Engineer: The target is a bacterial Clan AA aspartic protease: MGRIIAQTKITNLSDESKSIRCGLFVDTGAGALILPAAWKEQLGDFLYSEPVELQLANGDVVRGQTCWPAKIEIDGFRPVSNEVIFMGGEDEDDLQEPLLGYVILEQAQAAVDMLGHRLVPVKYIDMK

The starting binder is a nanobody: EVQLVESGGGLVQPGGSLTLSCAASGFTISDYLTAWYRQAPGKKRELVAGIYPSGPTFYMDSVKGRFTISRDNAKNSVYLQMNSLRAEDTAVYYCATFPKKNFARIFSGNAALWGQGTLVTVSS

Co-folded model of the target and the binder:
């Protein structure tokens, strides 16, 4: 399966002059928008922030900071407002690379096109 | 010998385009975070864009929507496609690499390896 990169703008809604434009890996195994801790300084202070611990698939526990509200704009899709999780060590290594998780995709009504290796709009919702 | 060599700079009119390249030798560029910086005369060197080893990219506000960073692993090179150029884009452009332990240093510009720079002039 090919890699999917979503061109995205992230804005701190607590200080709208602070934003980053980025290409994020779409990782449907991740729920959240996960950013390197080093990016937190560039996005500034959020209105709300709390510590979080996440357990990785390999069993390791990593610590981070969830911050909100952020505006998340995936090119070609409707903007959404949600939290951002900043992860990785700031004083040794910053090994975390940015990831776009499935919660954000669902909110933006973006579906994964497996054959085209891209995001496509959800054009029809199959209601029961 | 490890080195980075930038090329592709030159004189261009406002609204024009250029592609800069950053060729690495002596190491595999895709193992590193690669970032482009620029320095206008009399100004501080500023971060422009970067690309992580696994492929994610980021752009500073001054260039968002106009510049695109990419990597060609077969050519061991990183590129900066610059479109809709403006006079304020005039600068010497440098590429730099950061190993995984130093990714946080991209915003301070504290890289261990720099290219020599390539001059971009945007003028009528």
């Amino acid at each position: 399966m090919g890699r999917i990169i979503a061109q995205t703008k992230i804005t701190n809604l607590s200080d709208e002059s602070k934003s980053i434009r980025c290409g994020l890996f779409v990782d449907t195994g991740a729920g959240a928008l996960i950013l390197p801790a080093a990016w937190k300084e560039q996005l500034g202070d959020f209105l709300y922030s709390e510590p979080v611990e996440l357990q990785l698939a390999n069993g390791d526990v990593v610590r981070g900071q969830t911050c909100w509200p952020a505006k998340i704009e995936i090119d070609g899709f409707r903007p959404v407002s949600n939290e951002v999780i900043f992860m990785g060590g700031e004083d040794e290594d910053d090994l975390q690379e940015p990831l776009l998780g499935y919660v954000i995709l669902e909110q933006a009504q973006a579906a994964v096109d497996m054959l085209g290796h891209r995001l496509v709009p959800v054009k029809y919702i199959d209601m029961k | 010998e490890v080195q980075l060599v930038e090329s592709g700079g030159g004189l261009v009119q406002p609204g024009g385009s250029l592609t800069l390249s950053c060729a690495a030798s002596g190491f595999t560029i895709s193992d590193y975070l690669t970032a482009w910086y620029r320095q206008a005369p009399g100004k501080k060197r500023e971060l422009v864009a970067g690309i992580y080893p696994s492929g994610p990219t980021f752009y500073m506000d001054s260039v968002k929507g106009r510049f695109t960073i990419s990597r060609d692993n077969a050519k061991n090179s990183v590129y900066l496609q610059m479109n809709s150029l403006r006079a304020e884009d005039t600068a010497v452009y440098y590429c730099a690499t950061f190993p995984k332990k130093n990714f946080a240093r991209i915003f301070s510009g504290n890289a261990a390896l720099w290219g020599q720079g390539t001059l971009v002039t945007v003028s009528s």

Which part of the target is the site?

Analyst: It spans target strand residues I5, Q7, S19 to G23, F25 and P36, helical residues A38, W39, Q42, D94 and L95, and loop residues R3, S17 and Q96 to P98. Numbering runs sequentially along each chain, without an antibody scheme. All structures and binding outcomes here are computed, and none is measured.

Engineer: What does Y to Q at position 52, in the binder's CDR2, do?

Analyst: The variant is less likely to bind, by the model. Neither it nor the starting design docks with confidence, so contacts offer no explanation. The start remains the baseline, the best design so far.

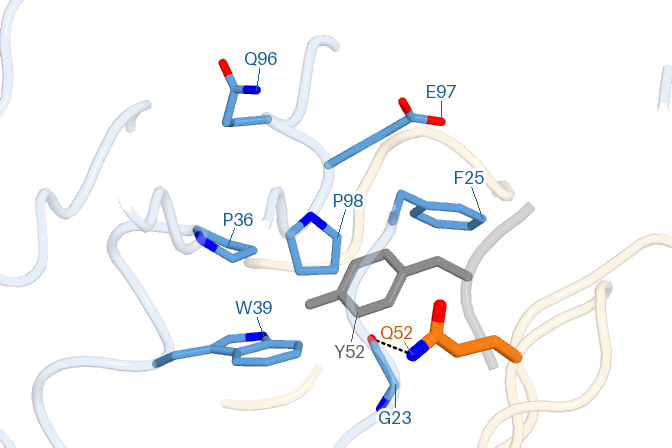
Y to Q at position 52, old side chain gray and new orange, with target residues including P36, W39, E97 and P98 in blue. The close-ups each come from a single predicted structure, whose polar contacts are dashed; only those that persist from model to model count as bonds in the text.

Engineer: And F to P at position 107, in CDR3?

Analyst: Predicted binding becomes less likely. Proline removes an aromatic ring and restricts the backbone, but without a reliable pose, neither effect can be singled out.

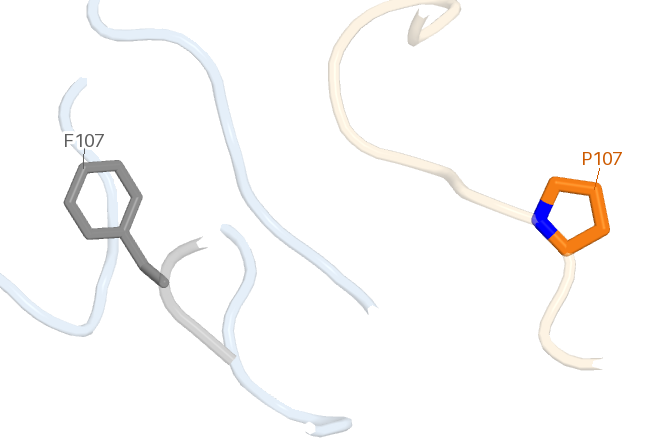
F to P at position 107, the old binder laid onto the new pose, with no target residue near enough to draw.

Engineer: What about Y to H at position 52?

Analyst: This too lowers the modelled chance of binding, and the placement stays uncertain. Apparently neither a smaller ring nor glutamine's amide substitutes for tyrosine.

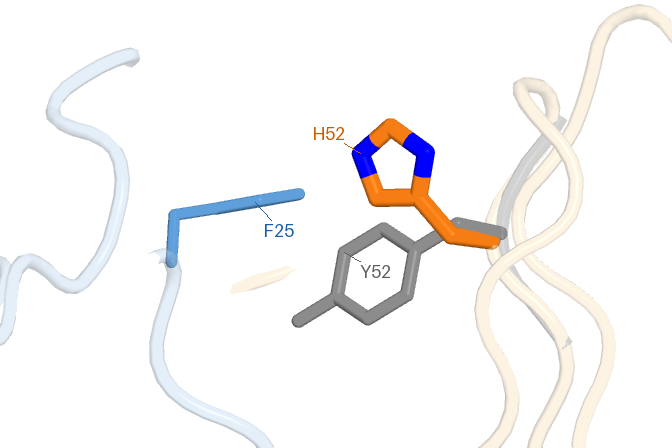
Y to H at position 52, the old binder laid onto the new pose, with target F25.

Engineer: Take T to L at position 57, in CDR2, with F to I at position 107.

Analyst: The model rates the pair less likely to bind. Aliphatic side chains replace a hydroxyl-bearing one and an aromatic one, and there is no dependable pose to interpret.

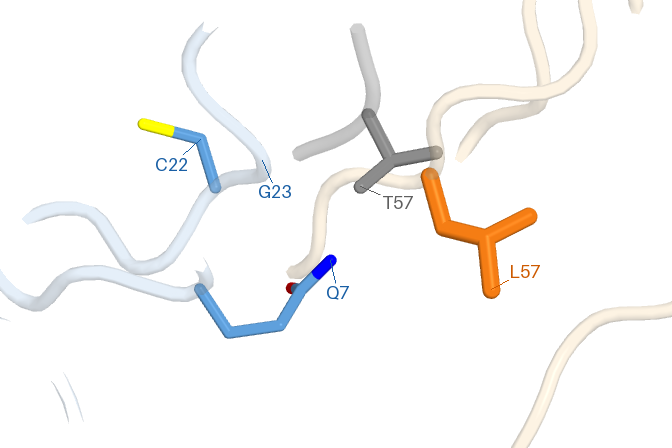
T to L at position 57, with target Q7, C22 and G23.

Engineer: How about T to I at position 57 with Y to R at position 59, both in CDR2?

Analyst: Binding is again predicted to be less likely, with no settled pose. Both variants that replace T57 fall behind, but each carries a second mutation that could be responsible.

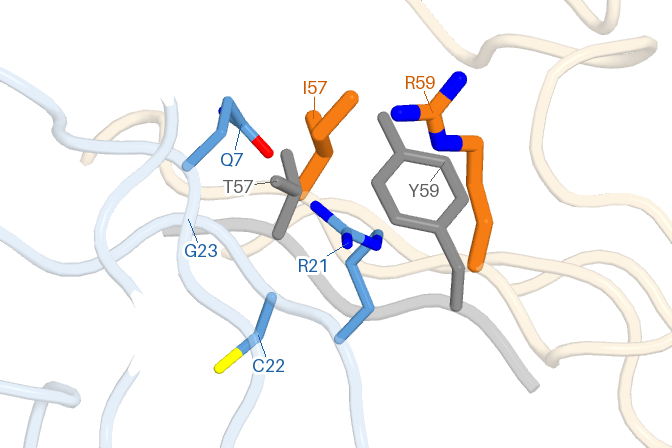
T to I at position 57 and Y to R at position 59, with target Q7, R21, C22 and G23.

Engineer: What happens with F to R at position 103, in CDR3?

Analyst: It is less likely to bind, by the model, so the start is still the baseline. A flexible, charged side chain replaces a hydrophobic ring, but the docking is too uncertain to show why that hurts.

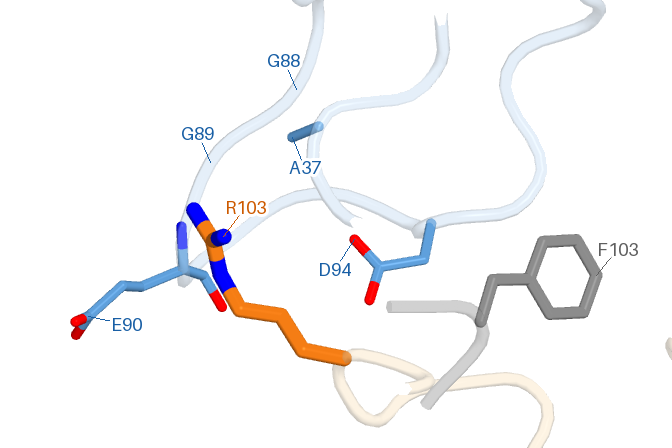
F to R at position 103, the old binder laid onto the new pose, with target A37, G88, G89, E90 and D94.

Engineer: And S to R at position 54, in CDR2?

Analyst: This variant is far more likely to bind, by the model, and becomes the baseline. The binder now takes a defined position, with its R54 lying against target F25 and E97 and making a backbone hydrogen bond with E97. Arginine plausibly reaches surface that serine cannot, and its positive charge may suit the glutamate.

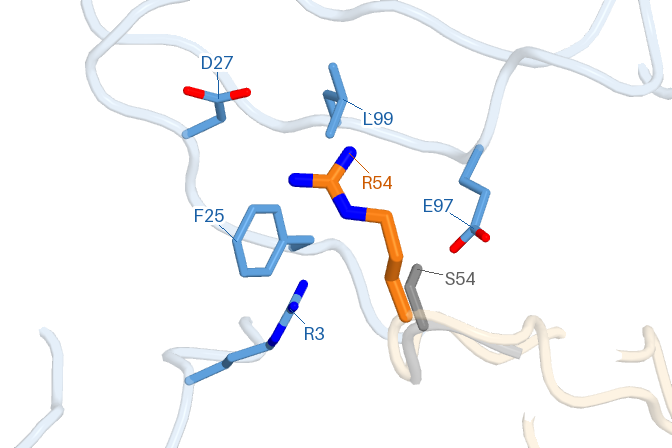
S to R at position 54, with target R3, F25, D27, E97 and L99.

Engineer: What of R to E at position 54 with F to D at position 58, also in CDR2?

Analyst: The predicted chance of binding drops sharply, and the defined pose disappears. In the baseline, binder R54 meets target F25 and E97, while binder F58 rests on target W39. Glutamate could repel E97, and aspartate is a poor partner for a tryptophan ring, but the two effects are not separated.

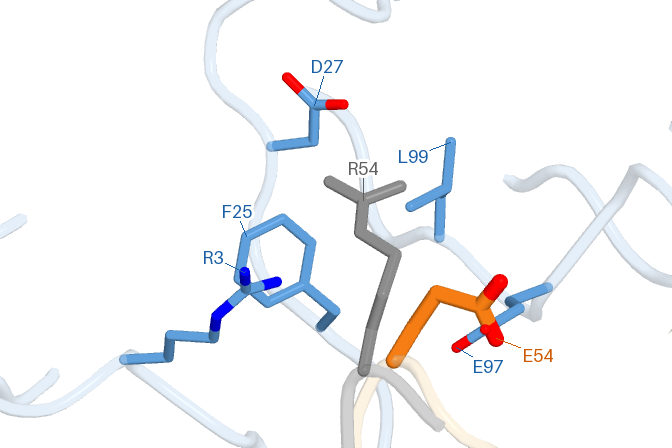
R to E at position 54, laid onto the earlier design's pose, with target R3, F25, D27, E97 and L99.

Engineer: How does A to W at position 104, in CDR3, fare?

Analyst: The model finds it less likely to bind. Alanine only grazes target A38 and D94, whereas tryptophan reaches target G89 and E90. Binder F103 gains contact with target Q96 and E97, but binder Y52 loses its packing against target W39. The bulky ring may shift the interface at a cost the new contacts do not repay.

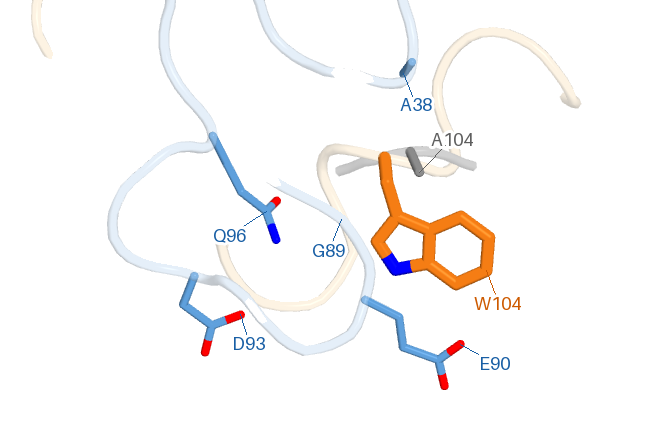
A to W at position 104, with target A38, G89, E90, D93 and Q96.

Engineer: Consider Y to R at position 52 with K to G at position 101, in CDR3.

Analyst: Together they make predicted binding far less likely, with no reliable placement. In the baseline, Y52 sits against target P36, W39, E97 and P98 and hydrogen-bonds to W39, while binder K101 just brushes target D94. Losing the tyrosine is a plausible cause, given the other mutations there, though glycine could also loosen CDR3.

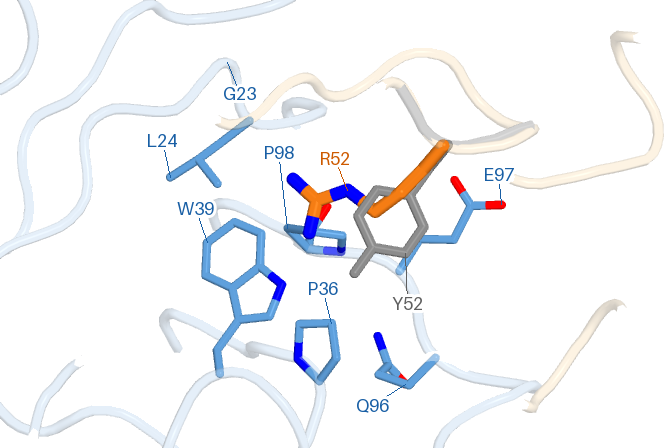
Y to R at position 52, laid onto the earlier design's pose, with target residues including P36, W39, E97 and P98.

Engineer: And F to L at position 103?

Analyst: By the model, it is far less likely to bind. The phenylalanine lies against target D94, and with leucine the binder no longer docks convincingly. Hydrophobicity alone seems insufficient here, so the ring's size or flat face may matter.

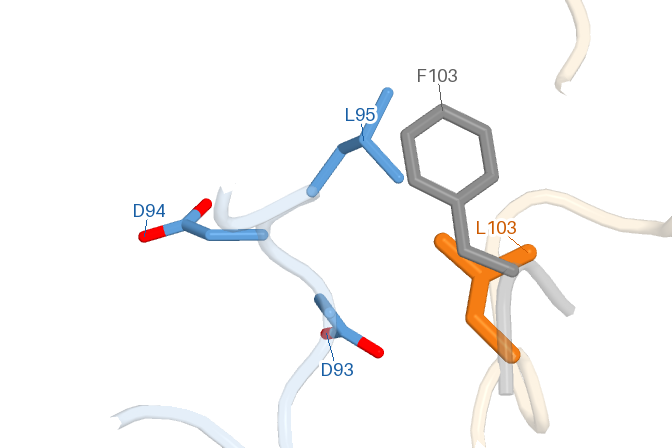
F to L at position 103, with target D93, D94 and L95.

Engineer: What does R to P at position 54 do?

Analyst: The modelled likelihood of binding falls steeply, and the pose becomes uncertain. Proline lacks arginine's reach toward target F25 and E97, and may distort the loop where the hydrogen bond to E97 forms. Like serine and glutamate, it also lacks the positive charge.

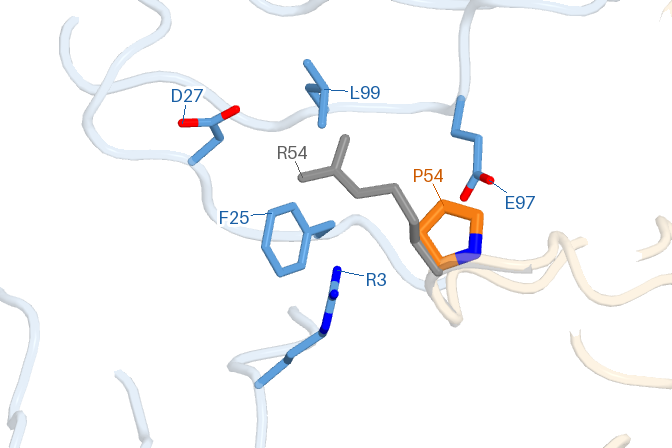
R to P at position 54, laid onto the earlier design's pose, with target R3, F25, D27, E97 and L99.

Engineer: How about F to Y at position 58 with F to E at position 107?

Analyst: That pair is far less likely to bind, by the model, and has no trustworthy pose. In the baseline, both phenylalanines touch target W39, and F107 also meets target A38 and Q42. Adding a hydroxyl and a charge around that tryptophan may spoil the packing, though either mutation could dominate.

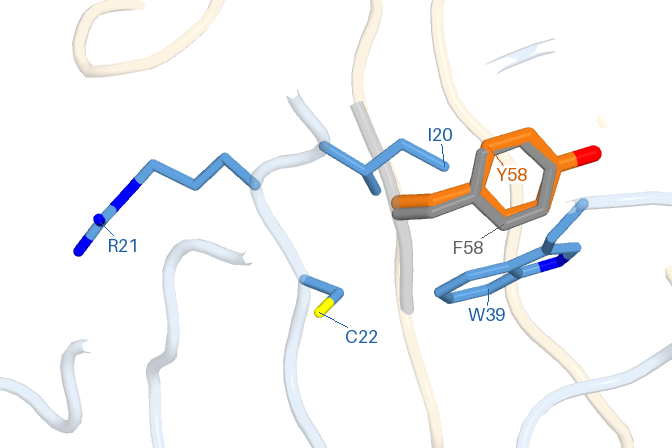
F to Y at position 58, laid onto the earlier design's pose, with target I20, R21, C22 and W39.

Engineer: And F to W at position 103?

Analyst: Binding becomes more likely, by the model, and this variant is the new baseline. Where phenylalanine meets target D94, tryptophan lies against target L95 and E97, and binder F58 gains contact with target I20. Alongside the arginine and leucine results, this suggests that position 103 suits a broad aromatic surface.

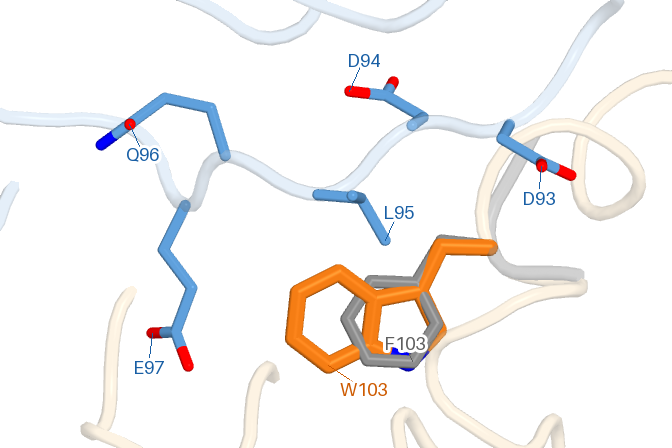
F to W at position 103, with target D93 through E97.

Engineer: What about I to V at position 106 with A to D at position 112, both in CDR3?

Analyst: The model rates this more likely to bind, and both mutations join the baseline. Neither position holds a consistent contact with the target before or after, so the contacts do not explain the gain, and neither mutation can be credited alone.

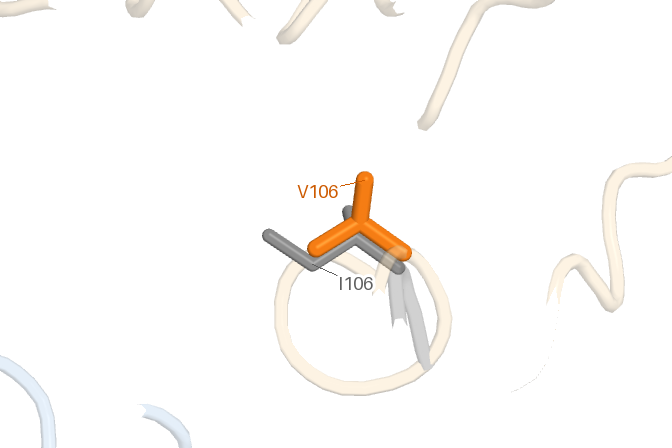
I to V at position 106, with no target residue near enough to draw.

Engineer: Take P to L at position 56, in CDR2, with A to D at position 104.

Analyst: Predicted binding is far less likely, and the docking loses definition. In the baseline, P56 rests against target E97 and P98, and binder A104 lightly touches target A38 and D94. Removing proline may relax a useful loop shape, or aspartate may repel D94, or both.

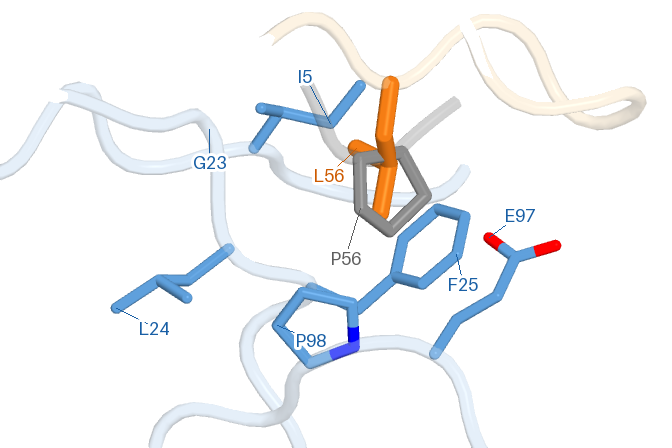
P to L at position 56, with target residues including I5, F25, E97 and P98.

Engineer: What does F to Y at position 58 do by itself?

Analyst: It leaves the binder far less likely to bind, by the model, so the baseline stands. Phenylalanine contacts target I20 and W39, while tyrosine keeps only W39. The added hydroxyl probably fits poorly in this hydrophobic spot, which may also contribute to the result of the earlier pair containing it.

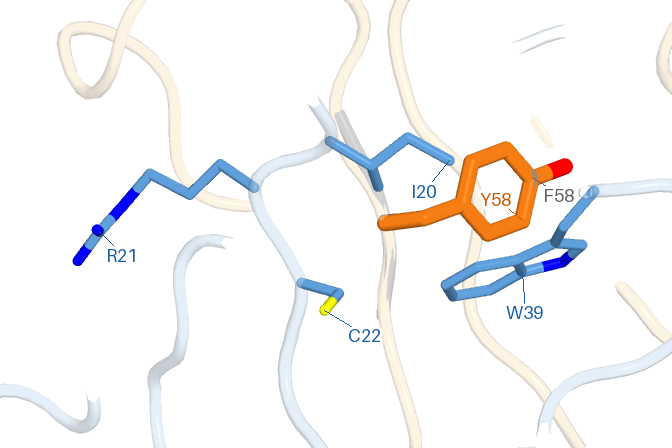
F to Y at position 58, with target I20, R21, C22 and W39.

Engineer: Which design ranks best overall?

Analyst: The one combining S to R at position 54, F to W at position 103, I to V at position 106 and A to D at position 112: EVQLVESGGGLVQPGGSLTLSCAASGFTISDYLTAWYRQAPGKKRELVAGIYPRGPTFYMDSVKGRFTISRDNAKNSVYLQMNSLRAEDTAVYYCATFPKKNWARVFSGNADLWGQGTLVTVSS

It is far more likely to bind than the start, by the model, and its predicted interface is moderately confident.

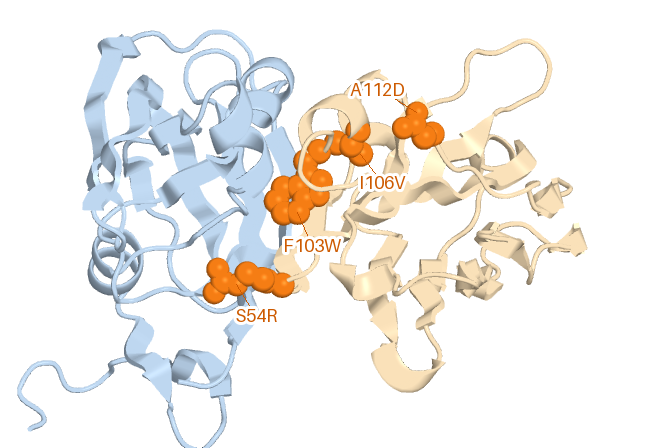
The whole final complex, target pale blue and binder pale orange, with side chains that differ from the start as orange spheres.

Engineer: So what does this target want from a binder?

Analyst: The predictions favor a long, positive side chain at binder position 54 and a large aromatic at 103. R54 contacts target F25, E97 and R3, despite sharing R3's charge, and in the final complex W103 covers target D94, L95 and E97.

They also favor keeping the aromatic residues around target W39. Binder Y52 hydrogen-bonds to it and lies against target E97 and P98, binder F58 bridges it and target I20, and binder F107 meets it along with target A38 and Q42.

Other modelled contacts are not tested by single mutations. Binder T57 and Y59 form backbone-to-backbone hydrogen bonds with target G23 and R21, respectively. Binder P56 rests on target E97 and P98, binder K100 touches target L95, and framework D61 hydrogen-bonds to target S19.

The predictions disfavor glutamine or histidine at binder position 52, proline at 54 or 107, an added hydroxyl at 58, leucine or arginine at 103, and tryptophan at 104. Acidic residues at 54, 58, 104 and 107 also look unfavorable, though that evidence comes only from paired mutations.